# Mutating a minibinder against an Alteromonas AlpA family protein

The target is an AlpA family phage regulatory protein from Alteromonas, and the sequence used may cover just one domain of it. The site examined spans helices, strands and connecting loops in the first half of the chain. The binder is an 81-residue helical miniprotein.

Target sequence: MTHIPHLKILRKSEVAETLGISLSGVREKTVHGLLPPFISLGPKKIGYLSHEIQAVISALSVGQGDEEIRKLISELVGKRKQYSEAITQSLFRPVGAEL

Starting binder: LHSLLHYYYYLEKFMKLARMAAEEARQAGGMSEKEIQEIMAKSAAKAAELARRKAENPNLSLEKLMDEFERELDKSFFGDQ

Co-folded model of the target and the binder:
Amino acid sequence: MTHIPHLKILRKSEVAETLGISLSGVREKTVHGLLPPFISLGPKKIGYLSHEIQAVISALSVGQGDEEIRKLISELVGKRKQYSEAITQSLFRPVGAEL
Amino acid sequence: LHSLLHYYYYLEKFMKLARMAAEEARQAGGMSEKEIQEIMAKSAAKAAELARRKAENPNLSLEKLMDEFERELDKSFFGDQ
């Protein structure tokens, strides 16, 4: 069963504060696959999914290394479509004539 | 004292930030390659200026300069915050 996380978007500065690193650190980690990739919020705007950042913090808290974090991020990104489909199905569930 | 070596060391650090910001802008969309290259040219000039200042003034915090530059890059490519 898929749990749908609370979807909240963080700005890059909020990610940096949450992780205790610099803005340049956020950008560098993202490019090297050590933070979840940003999502586009429109022209010239990006953000980060809060639950994905929390998952990385959790992995760091138990001492996971770079390769474990890259695998986690791959799984998080793969789940983005599942979350979108689950939310859409909840909102736009097919209703037959019997409803 | 090898100021020239220090200059190129700091320049590479600042240029890496600029190249990574430009790549993020490409992936985000909404900005043409010509616009990105225009910002990169200005950013490269700023990176060279910051690298010279740091190489000539060892007491300046490299971390503060990099963070300040990162904020300017984000503003240039993505607007405030």

All structures and binding outcomes here are computer predictions, with nothing measured. Each candidate is compared with the parent sequence, the best design up to that point. The first parent is the starting binder, which the model cannot place reliably on the target.

## Helix 1 and the C-terminal tail

The first candidate carries Glu24Lys, in the binder's helix 1, and predicted affinity falls. Neither the acidic original nor the basic replacement settles into a dependable binding position, so there are no contacts to explain the drop. The mutation is discarded.

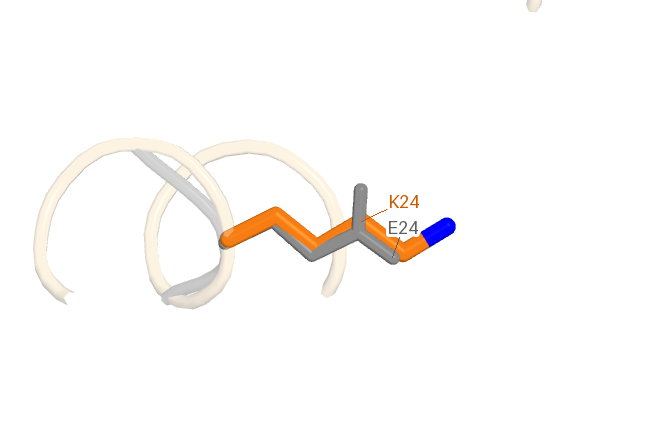
Glu24Lys with the old binder overlaid on the new pose and no target residue near enough to draw; in close-ups, old side chains are gray, new ones orange and target residues blue. Here and below, any dashes link polar atoms that lie close in one sampled model; the text counts only contacts that most of the models share.

Glu24Arg also gives a poorer predicted binder, and its placement is just as uncertain. Since lysine and arginine both reverse the charge, the pair suggests that a positive side chain is unwelcome here. The starting sequence remains the parent.

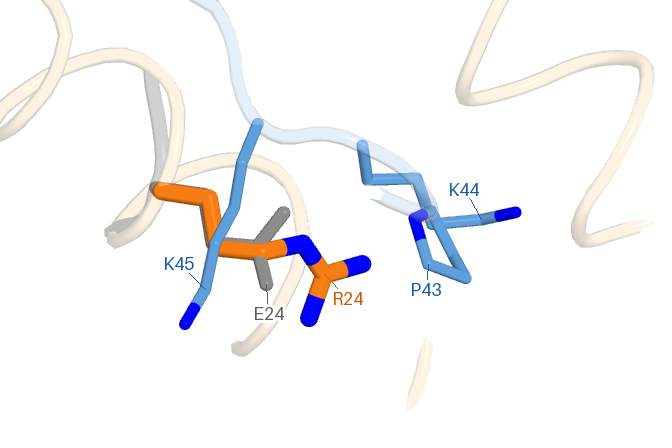
Glu24Arg with the old binder overlaid on the new pose, shown with target Pro43, Lys44 and Lys45.

With Gly79Asp, in the binder's C-terminal tail, predicted affinity rises sharply. A well-defined complex now appears. Asp79 forms salt bridges with target Lys44 and Lys45, rests against Lys44, and hydrogen bonds to it backbone to backbone. Glycine offers no side chain to these lysines, so the added carboxylate plausibly anchors a flexible tail. This candidate becomes the parent sequence.

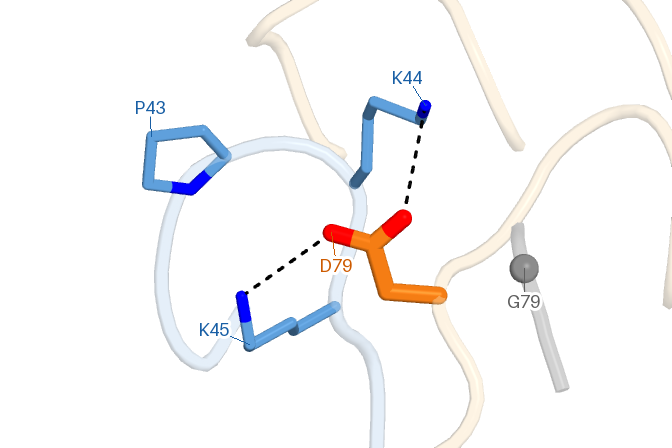
Gly79Asp beside target Pro43, Lys44 and Lys45.

## Around target Lys12 and Phe38

Asp74Glu, in helix 3, leaves predicted affinity essentially unchanged. Asp74 already lies against target Lys12 and pairs with its charge. The longer glutamate does the same and also reaches target Arg27, but the extra salt bridge brings no evident benefit. Either acid seems to serve, and Asp74 stays.

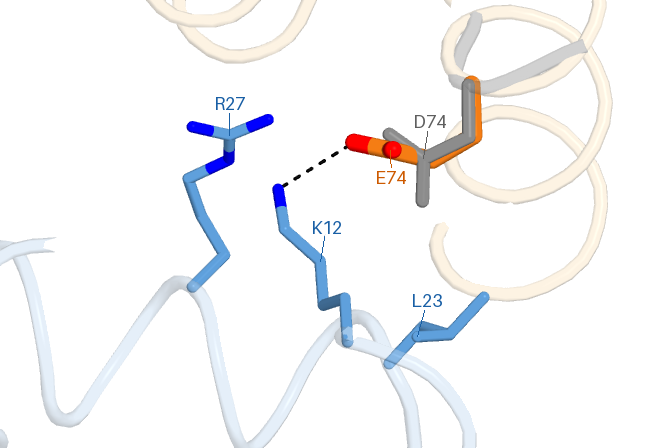
Asp74Glu with target Lys12, Leu23 and Arg27.

Predicted affinity falls with Glu24Leu. In the parent, Glu24 forms salt bridges with target Lys12 and Arg27 while leaning on target Phe38. Leucine keeps the contact with the ring but cannot pair with a charge. Elsewhere, binder Glu70 picks up target Lys12 and binder Asp74 picks up target Arg27, apparently without making up for the missing acid. Glu24 is retained.

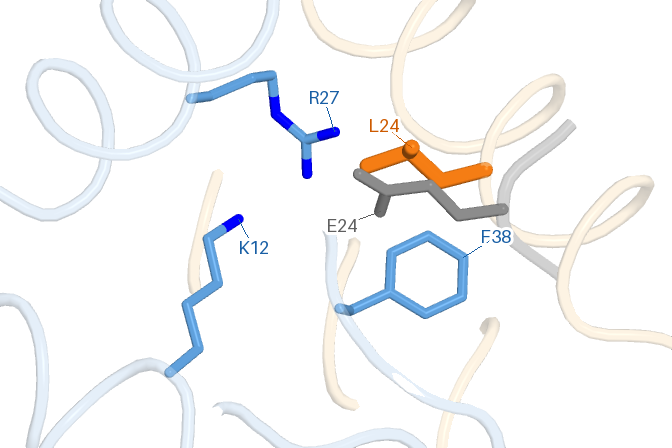
Glu24Leu among target Lys12, Arg27 and Phe38.

Gln81Asn shortens the binder's last side chain by a methylene and makes a better predicted binder. Gln81 only grazes target Arg11 and Ile46. Asn81 sits against Ile46, and its backbone hydrogen bonds to the backbones of target Lys12 and Ser13. Its side chain also bonds to the Lys12 backbone, and its backbone to the Ser13 side chain. The shorter amide probably lets the chain end tuck in closer. Asn81 joins Asp79 in the parent sequence.

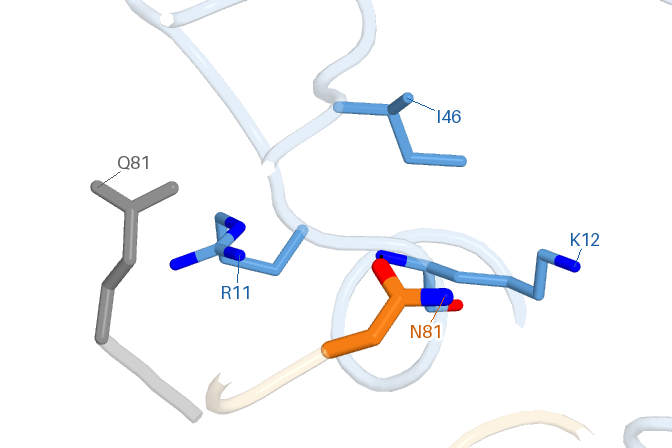
Gln81Asn with the old binder overlaid on the new pose, near target Arg11, Lys12 and Ile46.

The double mutant Ala28Arg/Phe77Trp is a much poorer predicted binder. In the parent, the backbone of Ala28 in helix 1 hydrogen bonds to target Ser40, and Phe77 in helix 3 just brushes target Lys44. With both enlarged, the model no longer finds a reliable complex. Crowding or an added positive charge near the target's lysines could be responsible, but the two mutations cannot be judged separately. Neither is kept.

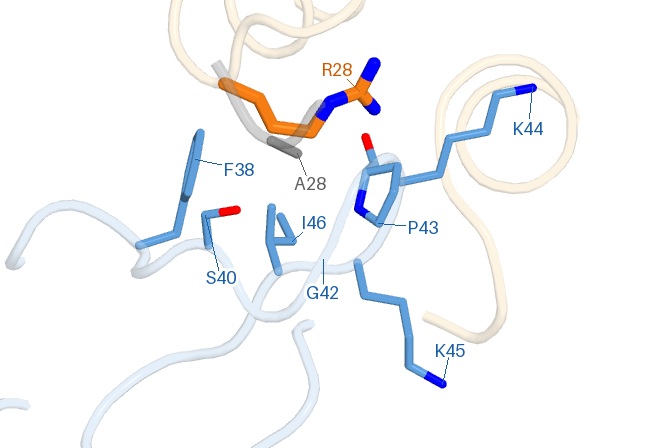
The Ala28Arg mutation of this pair, with target residues including Phe38, Ser40 and Lys44.

Glu24Leu is tried again, now on the parent containing Asn81, and predicted affinity falls steeply. Glu24 was pairing with target Lys12 and Arg27 and touching Phe38, whereas the leucine version has no dependable placement at all. The improved tail evidently does not make this acid dispensable, and the parent is unchanged.

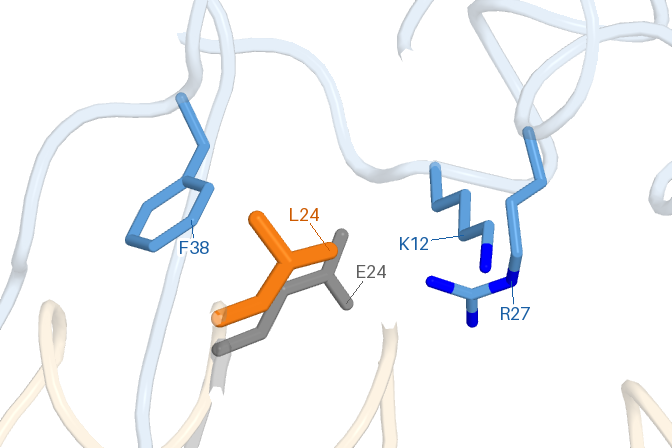
Glu24Leu in the Asn81 background, with target Lys12, Arg27 and Phe38.

## Helix 2 and the rim of the interface

For Ile39Val/Met66Lys, predicted affinity rises. Position 39, in helix 2, makes no lasting contact with the target as either isoleucine or valine. Position 66, in helix 3, only skims target Ser24 before and after. The contacts do not explain the gain, and neither mutation can be credited alone. Both pass into the parent sequence.

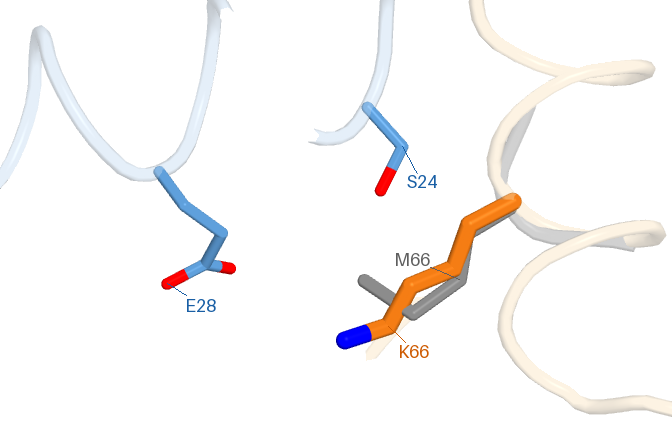
The Met66Lys mutation of this pair, near target Ser24 and Glu28.

Ala45Glu, also in helix 2, is neither a better nor a poorer predicted binder. Neither side chain engages the target steadily, although binder Glu70 now settles against target Ser24. An added acid seems to offer little when it has no partner within reach. Ala45 stays.

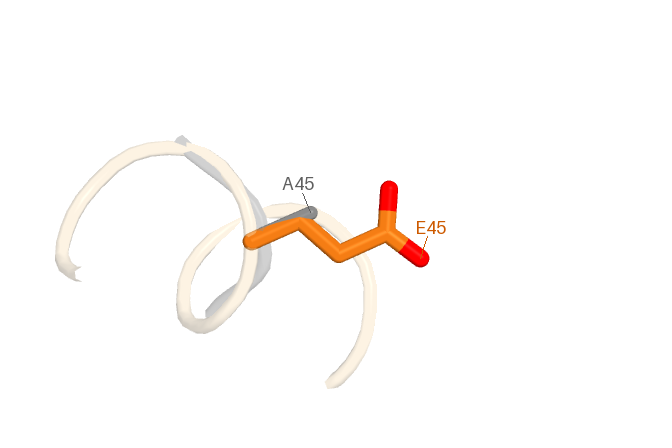
Ala45Glu, with no target residue close enough to be shown.

Combining Leu17Trp/Phe78Gln makes predicted affinity fall a long way. In helix 1, Leu17 has only a glancing contact with target Arg27, while Trp17 lies against target Ser24. In the tail, Phe78 nestles against target Lys44 and Ile46, which Gln78 hardly reaches. Binder Arg71 also loses target Leu23, and the Asn81 backbone loses a hydrogen bond to target Ser13. Removing an aromatic ring from a nonpolar patch is a plausible cost, but the bulky tryptophan may contribute too. The pair is dropped.

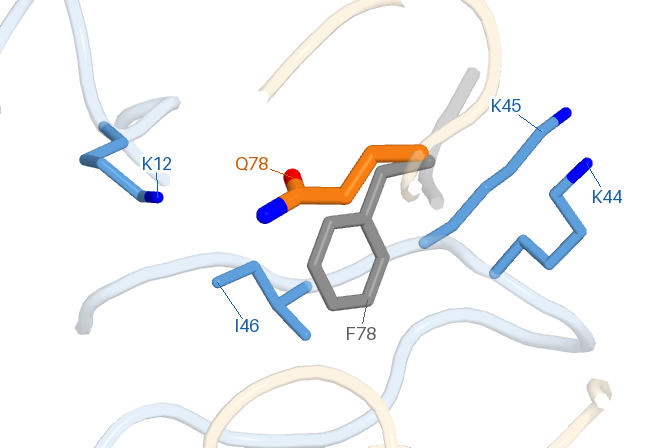
The Phe78Gln mutation of this pair, with target Lys12, Lys44, Lys45 and Ile46.

## The helical face toward target Arg27

Glu24Asp yields a better predicted binder. The shorter acid keeps the salt bridge to target Arg27 and the contact with Phe38, but gives up the bridge to target Lys12. Binder Glu70 gains a contact with target Ser24, so the helices may sit a little more snugly. Taken with the lysine, arginine and leucine results, this suggests that position 24 needs a negative charge but need not reach Lys12. Asp24 enters the parent sequence.

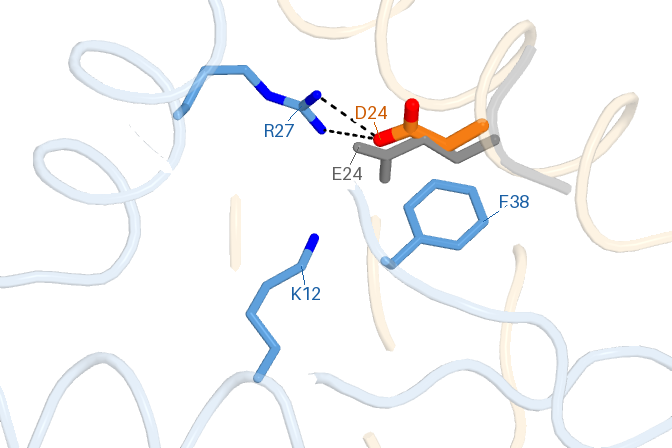
Glu24Asp with target Lys12, Arg27 and Phe38.

Predicted affinity holds about level with Gln27Arg, a turn further along the binder's helix 1. Glutamine and arginine both lie against target Phe38. Each has a stretch of methylenes that can meet the ring, which may be why the change in charge matters little here. The parent keeps Gln27.

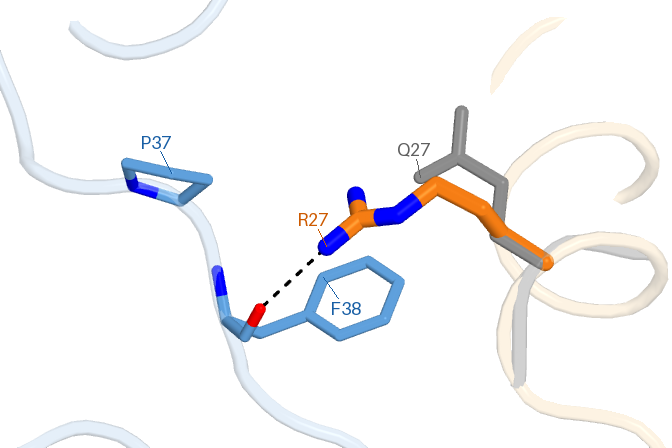
Gln27Arg next to target Pro37 and Phe38.

Glu70Lys, in helix 3, produces a far poorer predicted binder. Glu70 fits against target Leu23, Ser24 and Arg27 and forms a salt bridge with that arginine. With lysine, the binder's position becomes uncertain. The likely reason is that the mutation removes an attraction and puts a repulsion in its place, so it is not carried forward.

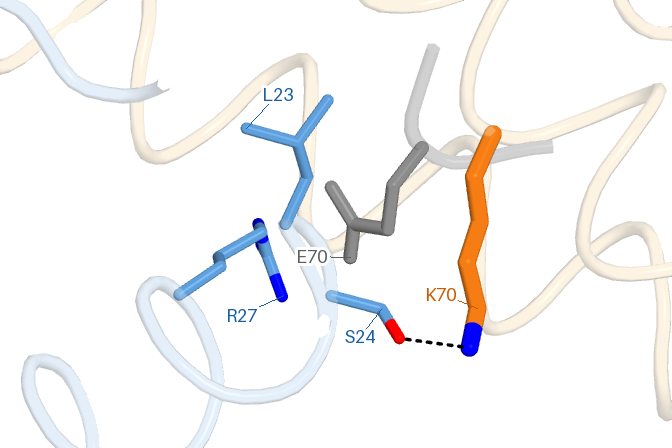
Glu70Lys facing target Leu23, Ser24 and Arg27.

With Met20Tyr, in helix 1, predicted affinity hardly moves. Met20 covers target Arg27 and Val31, and tyrosine reaches the same residues. An aromatic ring seems an adequate substitute for the long, flexible methionine, without offering an advantage. Met20 remains.

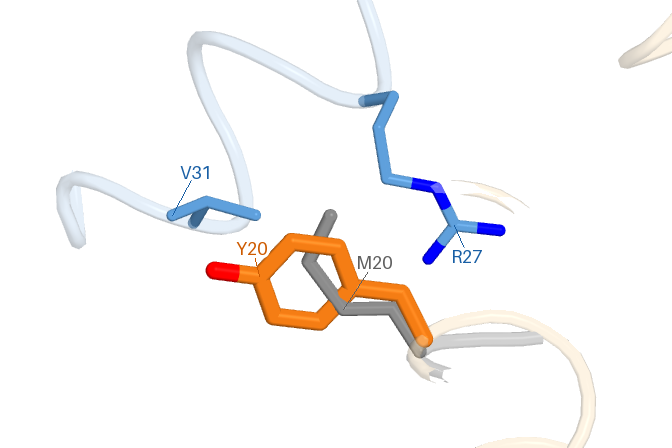
Met20Tyr against target Arg27 and Val31.

Met20Ile is a poorer predicted binder. Isoleucine still touches target Arg27 but no longer meets Val31, and binder Glu63 loses its hydrogen bond to target Ser24. Because methionine and tyrosine both span the patch, reach appears to matter more than hydrophobicity alone, and the shorter, branched isoleucine falls short. The parent sequence stands.

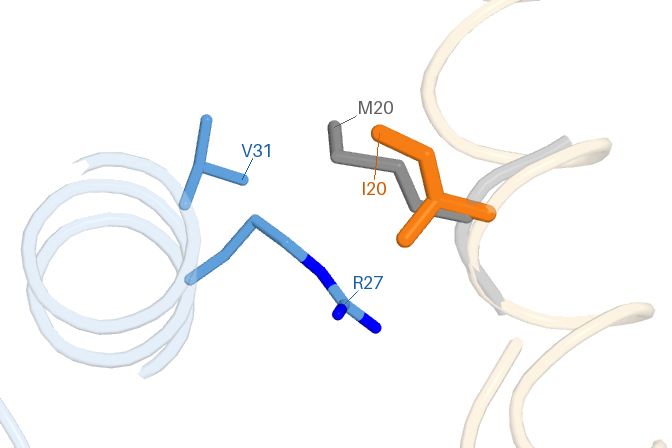
Met20Ile with target Arg27 and Val31.

## The loop after helix 1, and helix 3

Gly30Tyr changes the loop that follows helix 1, and predicted affinity falls heavily. Gly30 makes only faint contact with target Pro43 and Lys44. Tyr30 hydrogen bonds to target Ser40 and the Gly42 backbone, and lies against Gly42 and Pro43. Its neighbours, however, lose their hold: the Ala28 backbone lets go of target Ser40, Gly29 loses its backbone bond to target Lys44, and Met31 leaves that lysine. The ring seems to win its own contacts by displacing the loop. Gly30 is kept.

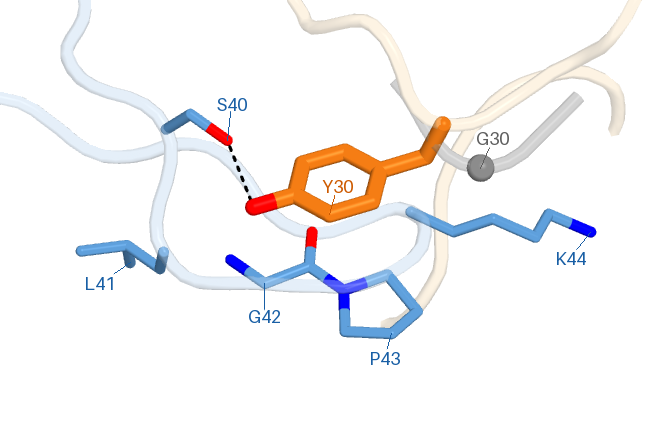
Gly30Tyr along the target stretch from Ser40 to Lys44.

Glu70Gln keeps the side chain's shape while removing its charge, and the candidate is a much poorer predicted binder. Gln70 still touches target Leu23 and Ser24, but both the salt bridge and the close fit with target Arg27 disappear. Binder Glu63 also loses its hydrogen bond to target Ser24, and Asn81 its backbone pairing with target Lys12. Together with Glu70Lys, this implies that the negative charge itself matters, beyond simply avoiding a positive one. Glu70 stays.

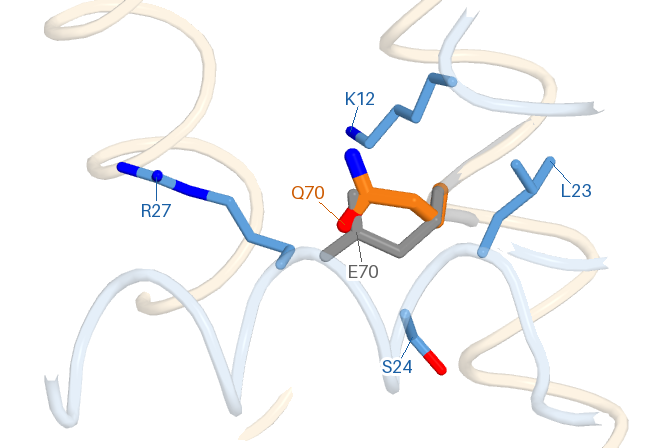
Glu70Gln with target Lys12, Leu23, Ser24 and Arg27.

On making Gly29Phe, back in the loop, predicted affinity falls markedly. Gly29 hydrogen bonds backbone to backbone with target Lys44. Phe29 presses against target Pro43 and Lys44, but that bond is gone. Glycine probably permits a close approach or a backbone shape that phenylalanine cannot match. The mutation is set aside.

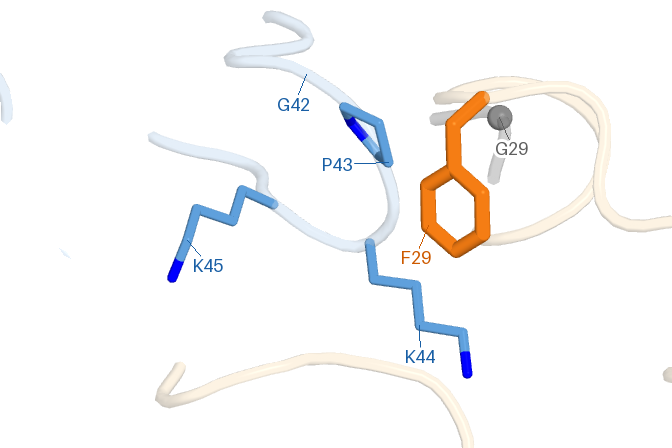
Gly29Phe beside target Gly42, Pro43, Lys44 and Lys45.

## What this target wants from a binder

The best design carries Glu24Asp/Ile39Val/Met66Lys/Gly79Asp/Gln81Asn. It is a far better predicted binder than the start, and its interface is modelled with confidence.

Final binder: LHSLLHYYYYLEKFMKLARMAAEDARQAGGMSEKEIQEVMAKSAAKAAELARRKAENPNLSLEKLKDEFERELDKSFFDDN

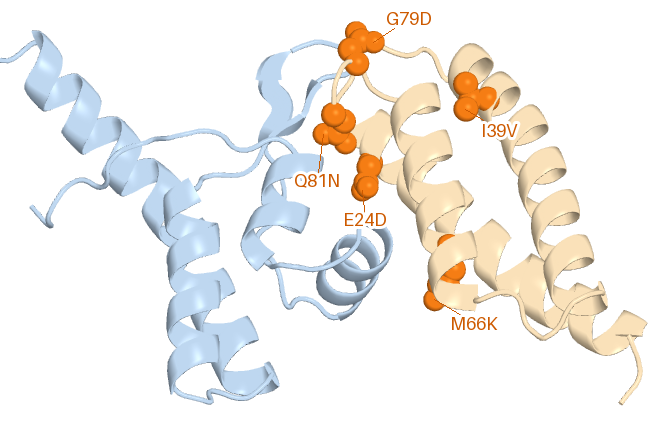
The whole final complex, with the target in pale blue, the binder in pale orange and the side chains that differ from the start as orange spheres.

The predictions favor acids placed directly against the target's basic residues. Binder Asp24 and Glu70 both pair with target Arg27, and Asp79 pairs with target Lys44 while resting against Lys45. Position 74 meets target Lys12 and accepts either aspartate or glutamate. Helix 3 adds further contacts that were not tested by mutation: Glu63 hydrogen bonds to target Ser24, Asp67 to the backbones of target Leu23 and Ser24, and Arg71 lies against Leu23.

Backbone hydrogen bonds also help hold the modelled complex together. In the tail, the backbones of Asp79 and Asp80 bond to target Arg11, and the short amide Asn81 is favored over glutamine beside target Lys12 and Ser13. Ala28 and Gly29 bond to target Ser40 and Lys44, and the predictions favor glycine at both 29 and 30.

Nonpolar contacts call for enough reach. Methionine or tyrosine at binder position 20 spans target Arg27 and Val31, and glutamine or arginine at position 27 can lie on target Phe38. Phe78, against target Lys44 and Ile46, looks worth preserving, although it was only changed as part of a pair.

The predictions argue against neutralizing or reversing the charge at binder positions 24 and 70, placing a short branched residue at 20, or putting aromatic rings at 29 and 30. They favor keeping the charge pairs and the close backbone fit over adding new contacts at their expense.